Side-chain swaps in a nanobody against a STAS domain-containing protein

The surface that this nanobody covers on its target, a STAS domain-containing protein, takes in the N-terminal loop, one face of a helix, and the loop and strand that follow it. It offers a mixture of leucines and prolines, small polar side chains, and charges of both signs.

Target sequence: MSSPATSLLPETLDTSAAGPLRIALLDRIDRGEPVRLDGSEVTRAGLACLQVLASARATAAEQDVDFRLDQPSEALARMIALAGLDAALGLPGDDDRDLAA

Starting nanobody: EVQLVESGGGVVQPGGSLRLSCAASGFTYSFYDMYWYRQAAGIERELIASIGFFGGIRYADSVKGRFTISRDNSENTMYLQMNSLRAEDTGLYYCVKSNTAPRGEPPGSDVWGQGTLVTVSS

Computed backbone of the complex, before any changes:
Amino acid sequence: MSSPATSLLPETLDTSAAGPLRIALLDRIDRGEPVRLDGSEVTRAGLACLQVLASARATAAEQDVDFRLDQPSEALARMIALAGLDAALGLPGDDDRDLAA
Amino acid sequence: EVQLVESGGGVVQPGGSLRLSCAASGFTYSFYDMYWYRQAAGIERELIASIGFFGGIRYADSVKGRFTISRDNSENTMYLQMNSLRAEDTGLYYCVKSNTAPRGEPPGSDVWGQGTLVTVSS
């Protein structure tokens, strides 16, 4: 029996969460460990946290560390799209919606 | 050298409360996902609560509203507060650390504690 493959993001990704989020992400990337995030429980997301996620993905790519945001909730997906960060977060944008259709 | 030691189990009446602890050593647990599993006799292990390294929390439906998972980074300790306990909560409770691997290595197995027994009966 093994634990779930992805790390769950908290319901609220507000400005006060951005610093701790950045520290945790960079620590995992610096250790060379994959970052696989589950966004299904996110109900609120602010631009600061979205930019931290996007910056961390870029850093992961520079260090050949896998970075993936899985199952973004509807609220999270909407905020990512409004911020124009789908590509920066490695989301094809349309693949999961097309497959669900 | 990674070690997980559960404590706080015991015998309690229905409706009672217990607080389980999971002391971790050999790693900084706040950088890993942590889990509580339980196993009743004759049943497969059940994931009952998780706390992600970012603080994301999820509960099994069977315990939602009654159990609260938390962690104290300064003590390298995870907790499970169990309220409104029922007979069906009886079982062996395990603390589990997720395991990940650096690029180019296979993932290792998750690390499990030895468990702490919770018995809910009069």

All structures and outcomes here are computed predictions, and none has been tested in the lab. Numbering runs sequentially along each chain, without an antibody numbering scheme. Target residues are always labelled as such, and all others belong to the nanobody.

At the start, CDR1 touches the target's helix and N-terminal loop, CDR2 lies against a group of leucines and neighbouring acidic residues, and CDR3 reaches the loop after the helix. Each design is made from, and compared with, the best one so far, which is called the reference.

1. Swapping Phe54 to Tyr in CDR2 is predicted to weaken binding. The phenylalanine rests against target Leu9, Leu21, Ala24, Leu25 and Leu37, an entirely nonpolar group. A hydroxyl may be hard to accommodate there, since it adds both length and polarity, but the variant cannot be placed reliably on the target. The starting nanobody remains the reference.

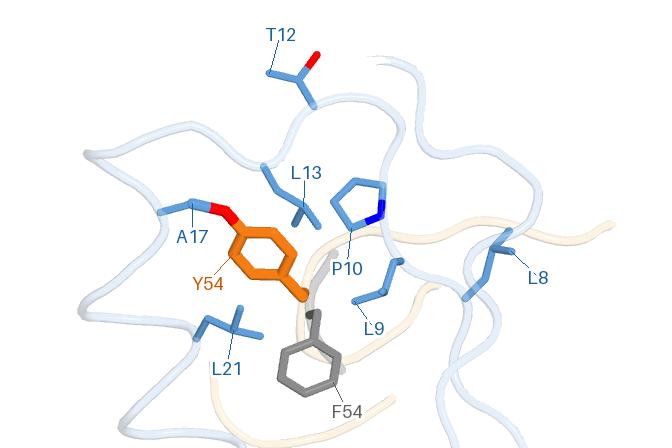
Phe54 to Tyr, with the old side chain in gray, the new one in orange, and target residues including Leu9, Pro10 and Leu21 in blue. Here and below, any dashes link polar atoms that lie close in one sampled model; the text follows the consensus of the predictions, so the two can differ.

2. With Arg58 to His, also in CDR2, affinity is expected to fall. Arginine forms salt bridges with target Asp38 and Glu41, hydrogen-bonds to target Ser40 and lies against target Leu8. Histidine is shorter and mostly uncharged at neutral pH, so it probably serves this acidic patch poorly, although its own position is uncertain. Arg58 stays.

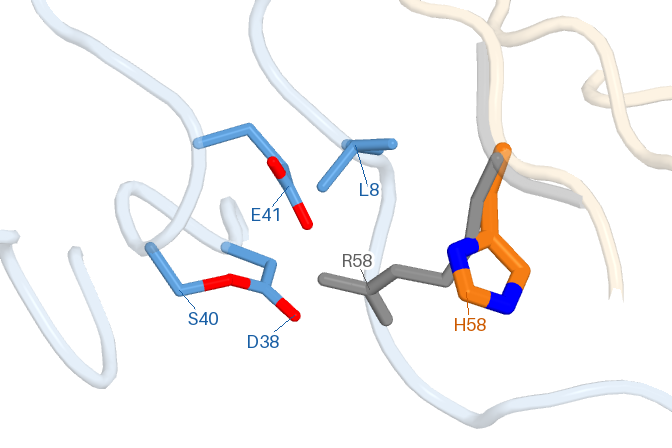
Arg58 to His, with the variant laid onto the reference pose beside target Leu8, Asp38, Ser40 and Glu41.

3. Ser98 to Glu in CDR3 is expected to enhance affinity. Serine only grazes target Ser3, whereas glutamate has the reach and charge to form a salt bridge with target Arg28 on the helix. That pairing is the likely source of the gain, perhaps helped by Tyr32 settling against target Arg31. This design becomes the reference.

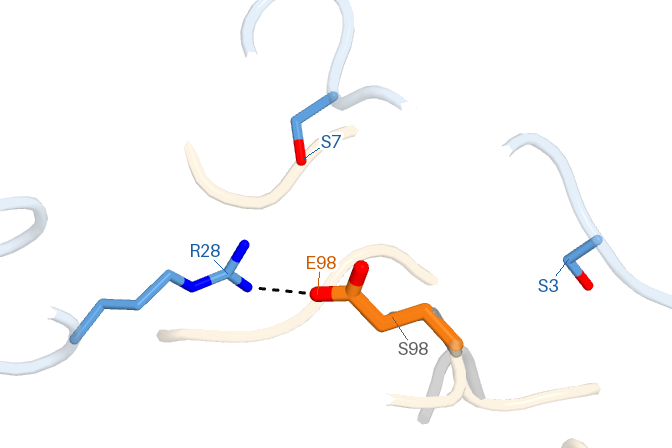
Ser98 to Glu, shown with target Ser3, Ser7 and Arg28.

4. Changing Tyr35 to Leu in CDR1 is expected to reduce affinity. The tyrosine ring lies against target Ser3 and Pro4, while leucine finds no lasting contact. The salt bridge from Glu98 to target Arg28 also disappears, which suggests that the ring supports the surrounding interface too. The swap is dropped.

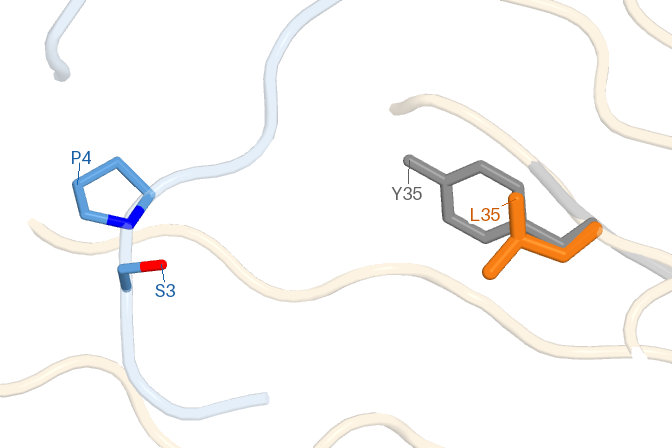
Tyr35 to Leu beside target Ser3 and Pro4.

5. The CDR2 swap Gly55 to Ser is predicted to weaken binding. Glycine makes only glancing contact with target Pro10, and the variant has no dependable placement, so the contacts do not explain the result. The loop may need a backbone shape that glycine adopts more easily. Gly55 is retained.

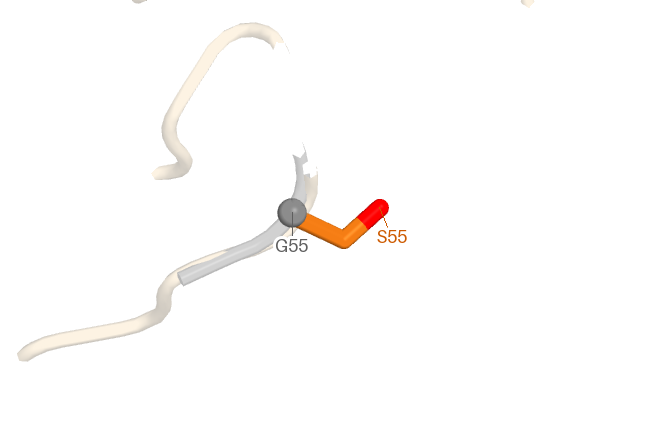
Gly55 to Ser, with no target residue near enough to be drawn.

6. For Gly56 to Phe, next along CDR2, the prediction is much weaker binding. Gly56 makes a backbone-to-backbone hydrogen bond with target Leu8, which requires the chains to approach closely. A bulky ring plausibly obstructs that approach or distorts the loop, and no clear binding arrangement emerges. The reference is unchanged.

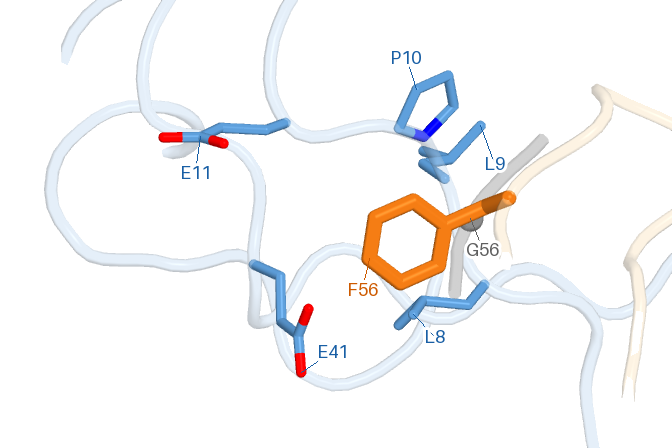
Gly56 to Phe near target Leu8, Leu9, Pro10, Glu11 and Glu41.

7. Swapping Phe53 to Asp in CDR2 is expected to reduce affinity. In the reference, the ring sits among target Ser7, Ala24, Leu25, Arg28 and Leu37, spanning loop, helix and strand. The variant's placement is unreliable, but losing the ring and putting a charge near leucines probably costs more than the nearby arginine could repay. Phe53 stays.

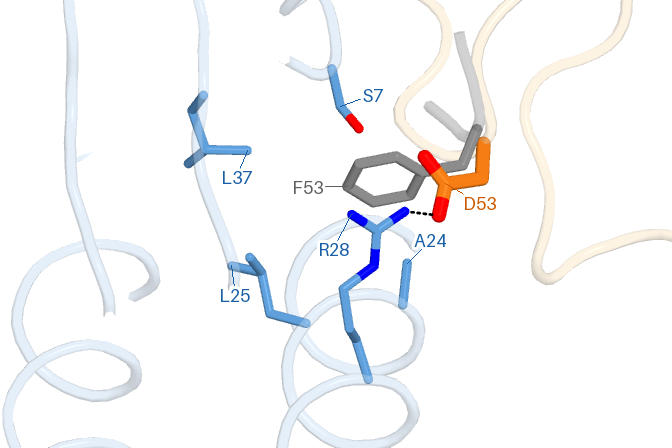
Phe53 to Asp among target Ser7, Ala24, Leu25, Arg28 and Leu37.

8. Asp33 to Glu in CDR1 is predicted to weaken binding sharply. Aspartate fits against target Ser7 and hydrogen-bonds to it, while the glutamate design has no well-defined position on the target. The charge is the same and the side chain is just one methylene longer, so this contact appears to depend on precise geometry. Asp33 is kept.

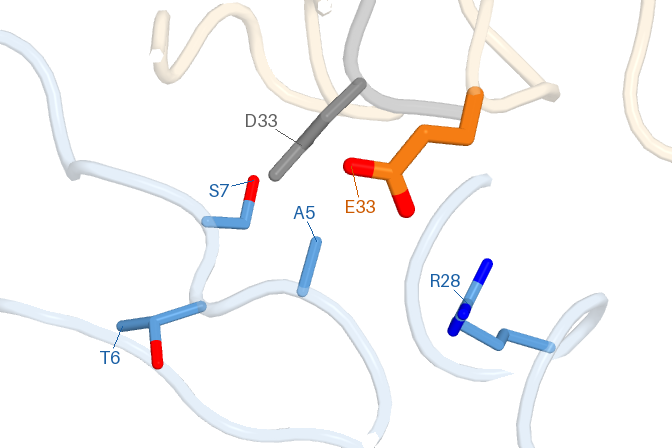
Asp33 to Glu, shown with target Ala5, Thr6, Ser7 and Arg28.

9. Changing Phe54 to Ala is predicted to strengthen binding. In the current reference, the ring lies against target Pro10, Leu13, Ala17, Pro20 and Leu21, mostly different partners from those at the start. Alanine only brushes target residues Ser7 through Pro10, Leu21 and Leu37, and framework Trp112 gains contact with target Met1. Taken with the tyrosine result, this suggests that an aromatic ring fits awkwardly here despite all that it touches, and that a small residue lets CDR2 settle better. Ala54 joins the reference.

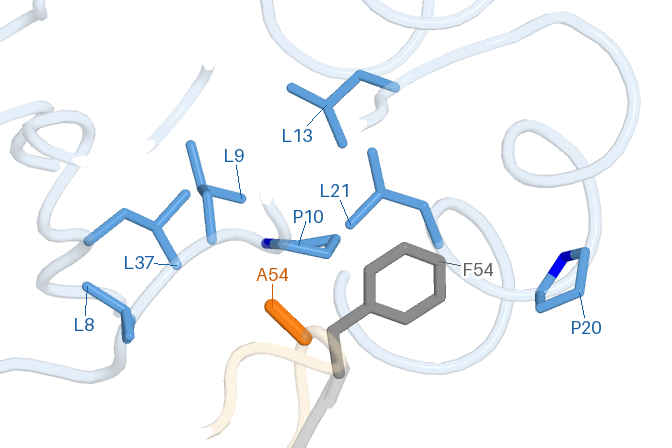
Phe54 to Ala, with target residues including Leu9, Pro10, Leu13, Pro20 and Leu21.

10. With Gly56 to Met, affinity is expected to drop steeply. The backbone hydrogen bond to target Leu8 is again at stake, and again the variant cannot be positioned with any certainty. Flexible methionine fares badly just as phenylalanine does, so the position probably lacks room for a large side chain or needs glycine's backbone freedom. Gly56 remains.

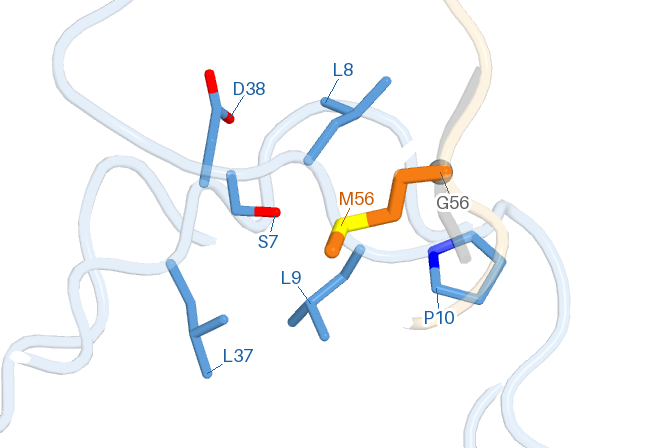
Gly56 to Met, with the variant laid onto the reference pose near target Ser7, Leu8, Leu9, Pro10, Leu37 and Asp38.

11. Combining Glu98 to Ser with Pro102 to Arg in CDR3 is expected to reduce affinity. Serine gives up the salt bridge to target Arg28. Arg102 hydrogen-bonds to the backbone of target Arg31, which proline only skims, but Arg103 loses its backbone bond to target Gly32. Thr100 also shifts its packing from target Glu33 to target Pro34, and Trp112 leaves target Met1. Design 3 makes the missing glutamate a likely contributor, while the arginine's own effect is unknown. Neither swap is kept.

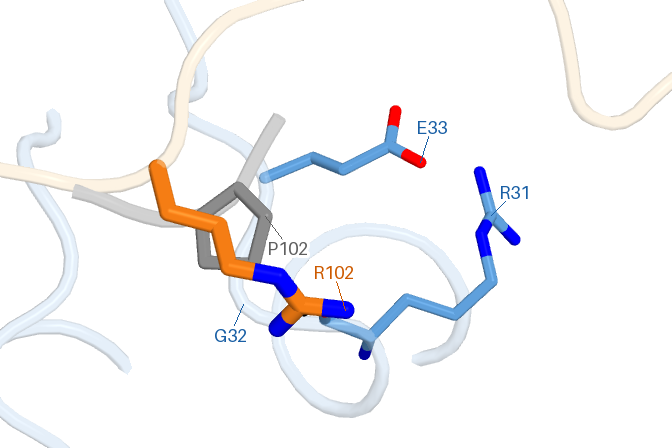
Pro102 to Arg beside target Arg31, Gly32 and Glu33.

12. Together, Gly52 to Ser in CDR2 and Thr100 to Val in CDR3 are predicted to strengthen binding. Where glycine hardly reaches target Ser7, serine fits against target Ser7 and Leu8 and hydrogen-bonds to the latter's backbone. Valine cannot make threonine's hydrogen bond to target Glu33, but it stays against that residue and adds target Pro34, a natural partner for a nonpolar group. Framework contacts with target Met1 and Pro4 are lost. Either swap or both could account for the gain, and both are carried forward.

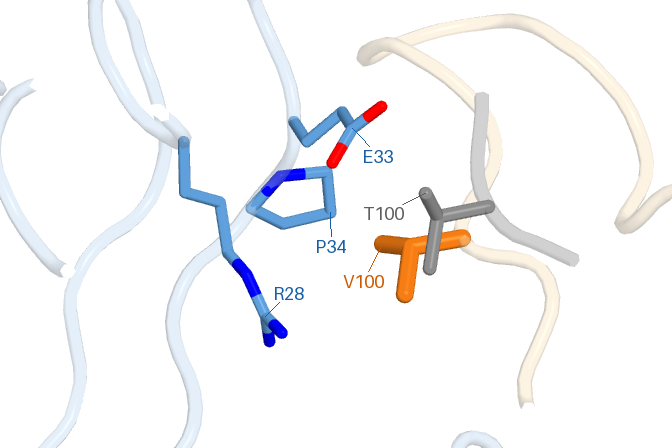
Thr100 to Val, shown with target Arg28, Glu33 and Pro34.

13. The CDR1 swap Phe31 to Leu is expected to enhance affinity. Phenylalanine covers target Ile23, Ala24 and Asp27, while leucine sits further along the helix, on target Ala24, Asp27, Arg28 and Arg31. The backbone hydrogen bond to target Arg28 survives. Nearby, Thr28 gains a hydrogen bond to target Arg31, Tyr32 moves from that arginine to target Glu33, and Phe53 loses contact with target Arg28. The smaller side chain seems to let the whole loop fit better, and this design becomes the reference.

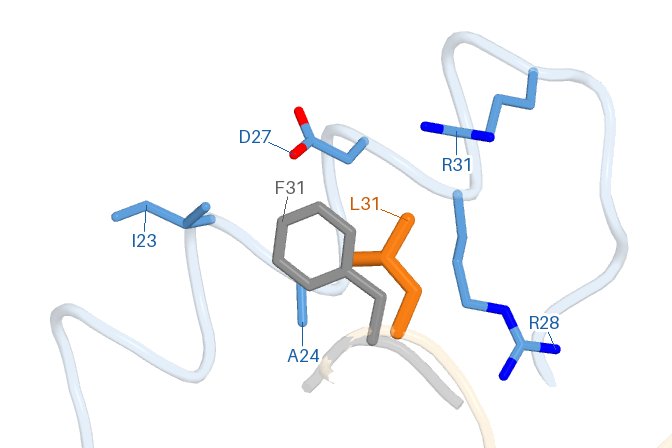
Phe31 to Leu near target Ile23, Ala24, Asp27, Arg28 and Arg31.

14. Pairing Leu31 to Tyr with Arg103 to Gly is predicted to weaken binding. Tyrosine still lies against target Asp27 and Arg31 but no longer against target Ala24 and Arg28. Its backbone hydrogen bond moves to target Arg31, and Thr28 loses its own bond to that residue. In CDR3, Arg103 bonds to the backbones of target Gly32 and Asp64 and forms a salt bridge with the latter, whereas glycine merely grazes target Arg36. Both sites lose contacts, so the blame cannot be assigned, and both swaps are dropped.

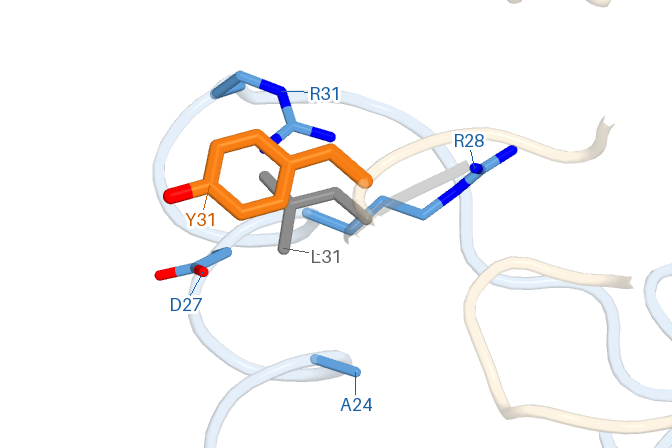
Leu31 to Tyr beside target Ala24, Asp27, Arg28 and Arg31.

15. A design with Tyr32 to Gly and Arg103 to Ala is expected to have lower affinity. Glycine loses the tyrosine's packing and hydrogen bond with target Glu33, and neighbouring Thr28 and Leu31 lose helix contacts as well. Alanine only just reaches target Gly32 and offers nothing to target Asp64. The result is consistent with a role for Arg103, but the CDR1 change could also explain it. The reference stands.

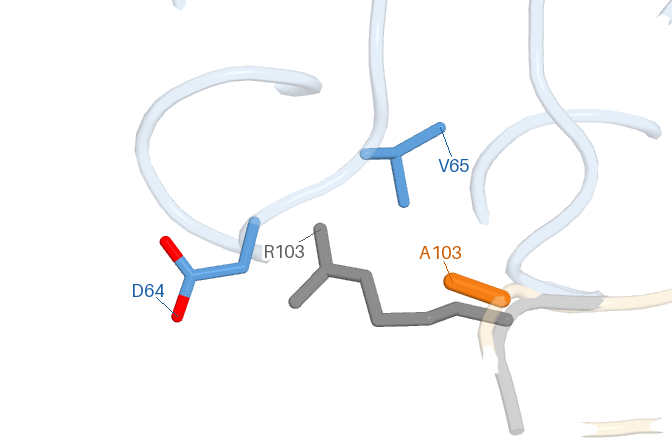
Arg103 to Ala, shown with target Asp64 and Val65.

16. Val100 to Tyr plus Pro102 to Leu, both in CDR3, is expected to reduce affinity greatly. Valine's snug contact with target Glu33 and Pro34 gives way to light touches by tyrosine. Leucine keeps proline's contact with target Glu33 but not with target Gly32. Arg103 loses its backbone bond to target Gly32 and its salt bridge with target Asp64, and Asp110 loses its bond to the backbone of target Ser3. The added bulk probably displaces CDR3, though the two effects cannot be separated. Neither swap is adopted.

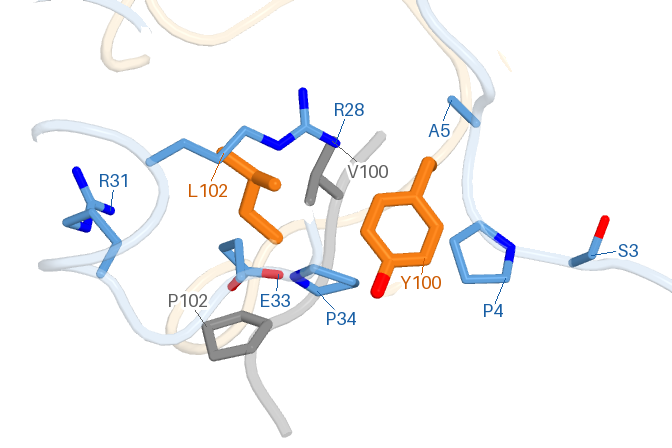
Val100 to Tyr and Pro102 to Leu, with target residues including Pro4, Arg28, Arg31, Glu33 and Pro34.

17. Swapping Thr28 to Gln in CDR1 leaves predicted binding about the same. Both residues hydrogen-bond to target Arg31, so this position appears to tolerate polar side chains of different lengths. With no clear gain, the reference keeps Thr28.

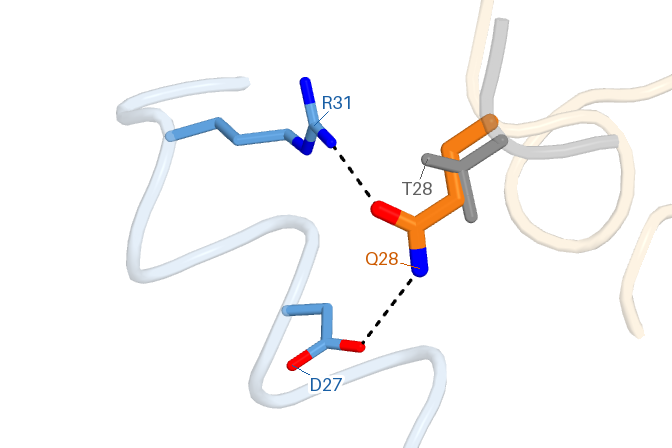
Thr28 to Gln near target Asp27 and Arg31.

18. Tyr35 to Ser is predicted to weaken binding severely. The ring's contact with target Ser3 and Pro4 vanishes, and serine makes no stable replacement. Framework Leu47 also leaves target Pro4, Glu98 loses its salt bridge with target Arg28, and Arg103 loses its backbone bond to target Gly32. As with leucine, the losses spread beyond the swapped position, suggesting that the tyrosine helps hold the interface in register. Tyr35 stays.

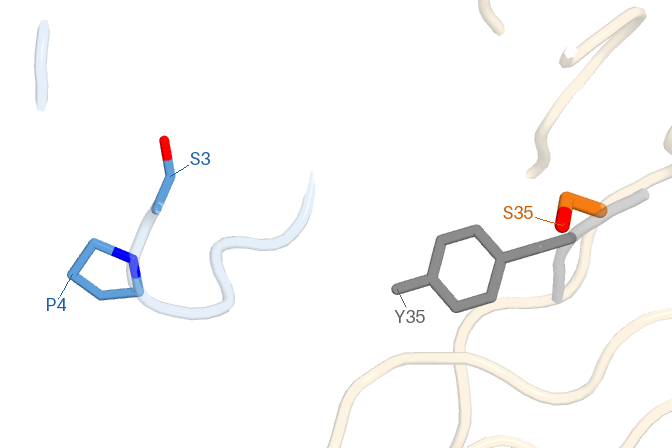
Tyr35 to Ser beside target Ser3 and Pro4.

The best of the series is design 13, which carries Phe31 to Leu, Gly52 to Ser, Phe54 to Ala, Ser98 to Glu and Thr100 to Val. It is predicted to bind far more strongly than the starting nanobody, and its interface is modelled with confidence.

Final nanobody: EVQLVESGGGVVQPGGSLRLSCAASGFTYSLYDMYWYRQAAGIERELIASISFAGGIRYADSVKGRFTISRDNSENTMYLQMNSLRAEDTGLYYCVKENVAPRGEPPGSDVWGQGTLVTVSS

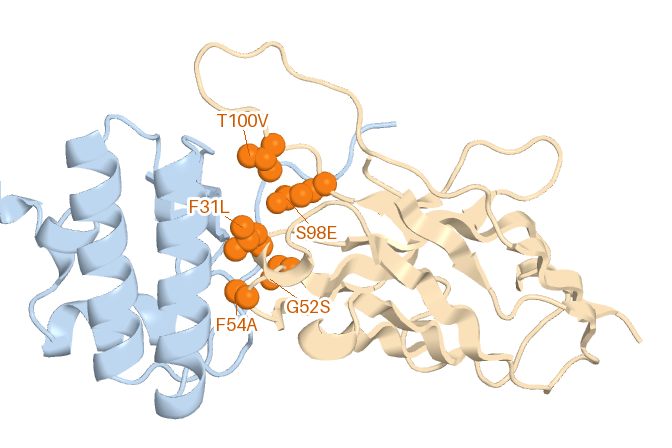
The whole final complex, with the target in pale blue, the nanobody in pale orange, and the side chains that differ from the start as orange spheres.

Along the target's N-terminal loop, the predictions favor a close and exact fit: the Tyr35 ring on target Ser3 and Pro4, a short Asp33 at target Ser7, and Gly56 bonded to the backbone of target Leu8. CDR2 does best with hydrophobic Phe53 against target Leu25 and Leu37, followed by small Ala54 and Gly55. On the helix, leucine is preferred to phenylalanine at nanobody position 31, while position 28 accepts threonine or glutamine.

The predictions also favor long, charged side chains opposite the target's charges, with Glu98 facing target Arg28 and Arg58 facing target Asp38 and Glu41. Arg103 at target Asp64, a small polar Ser52 and a compact nonpolar Val100 belong to the preferred design too, although their support comes only from paired swaps. The changes to avoid in the nanobody are bulk at 54 or 56, a longer acid at 33, an acid at 53, loss of the ring at 35, and enlarging 100 and 102 together.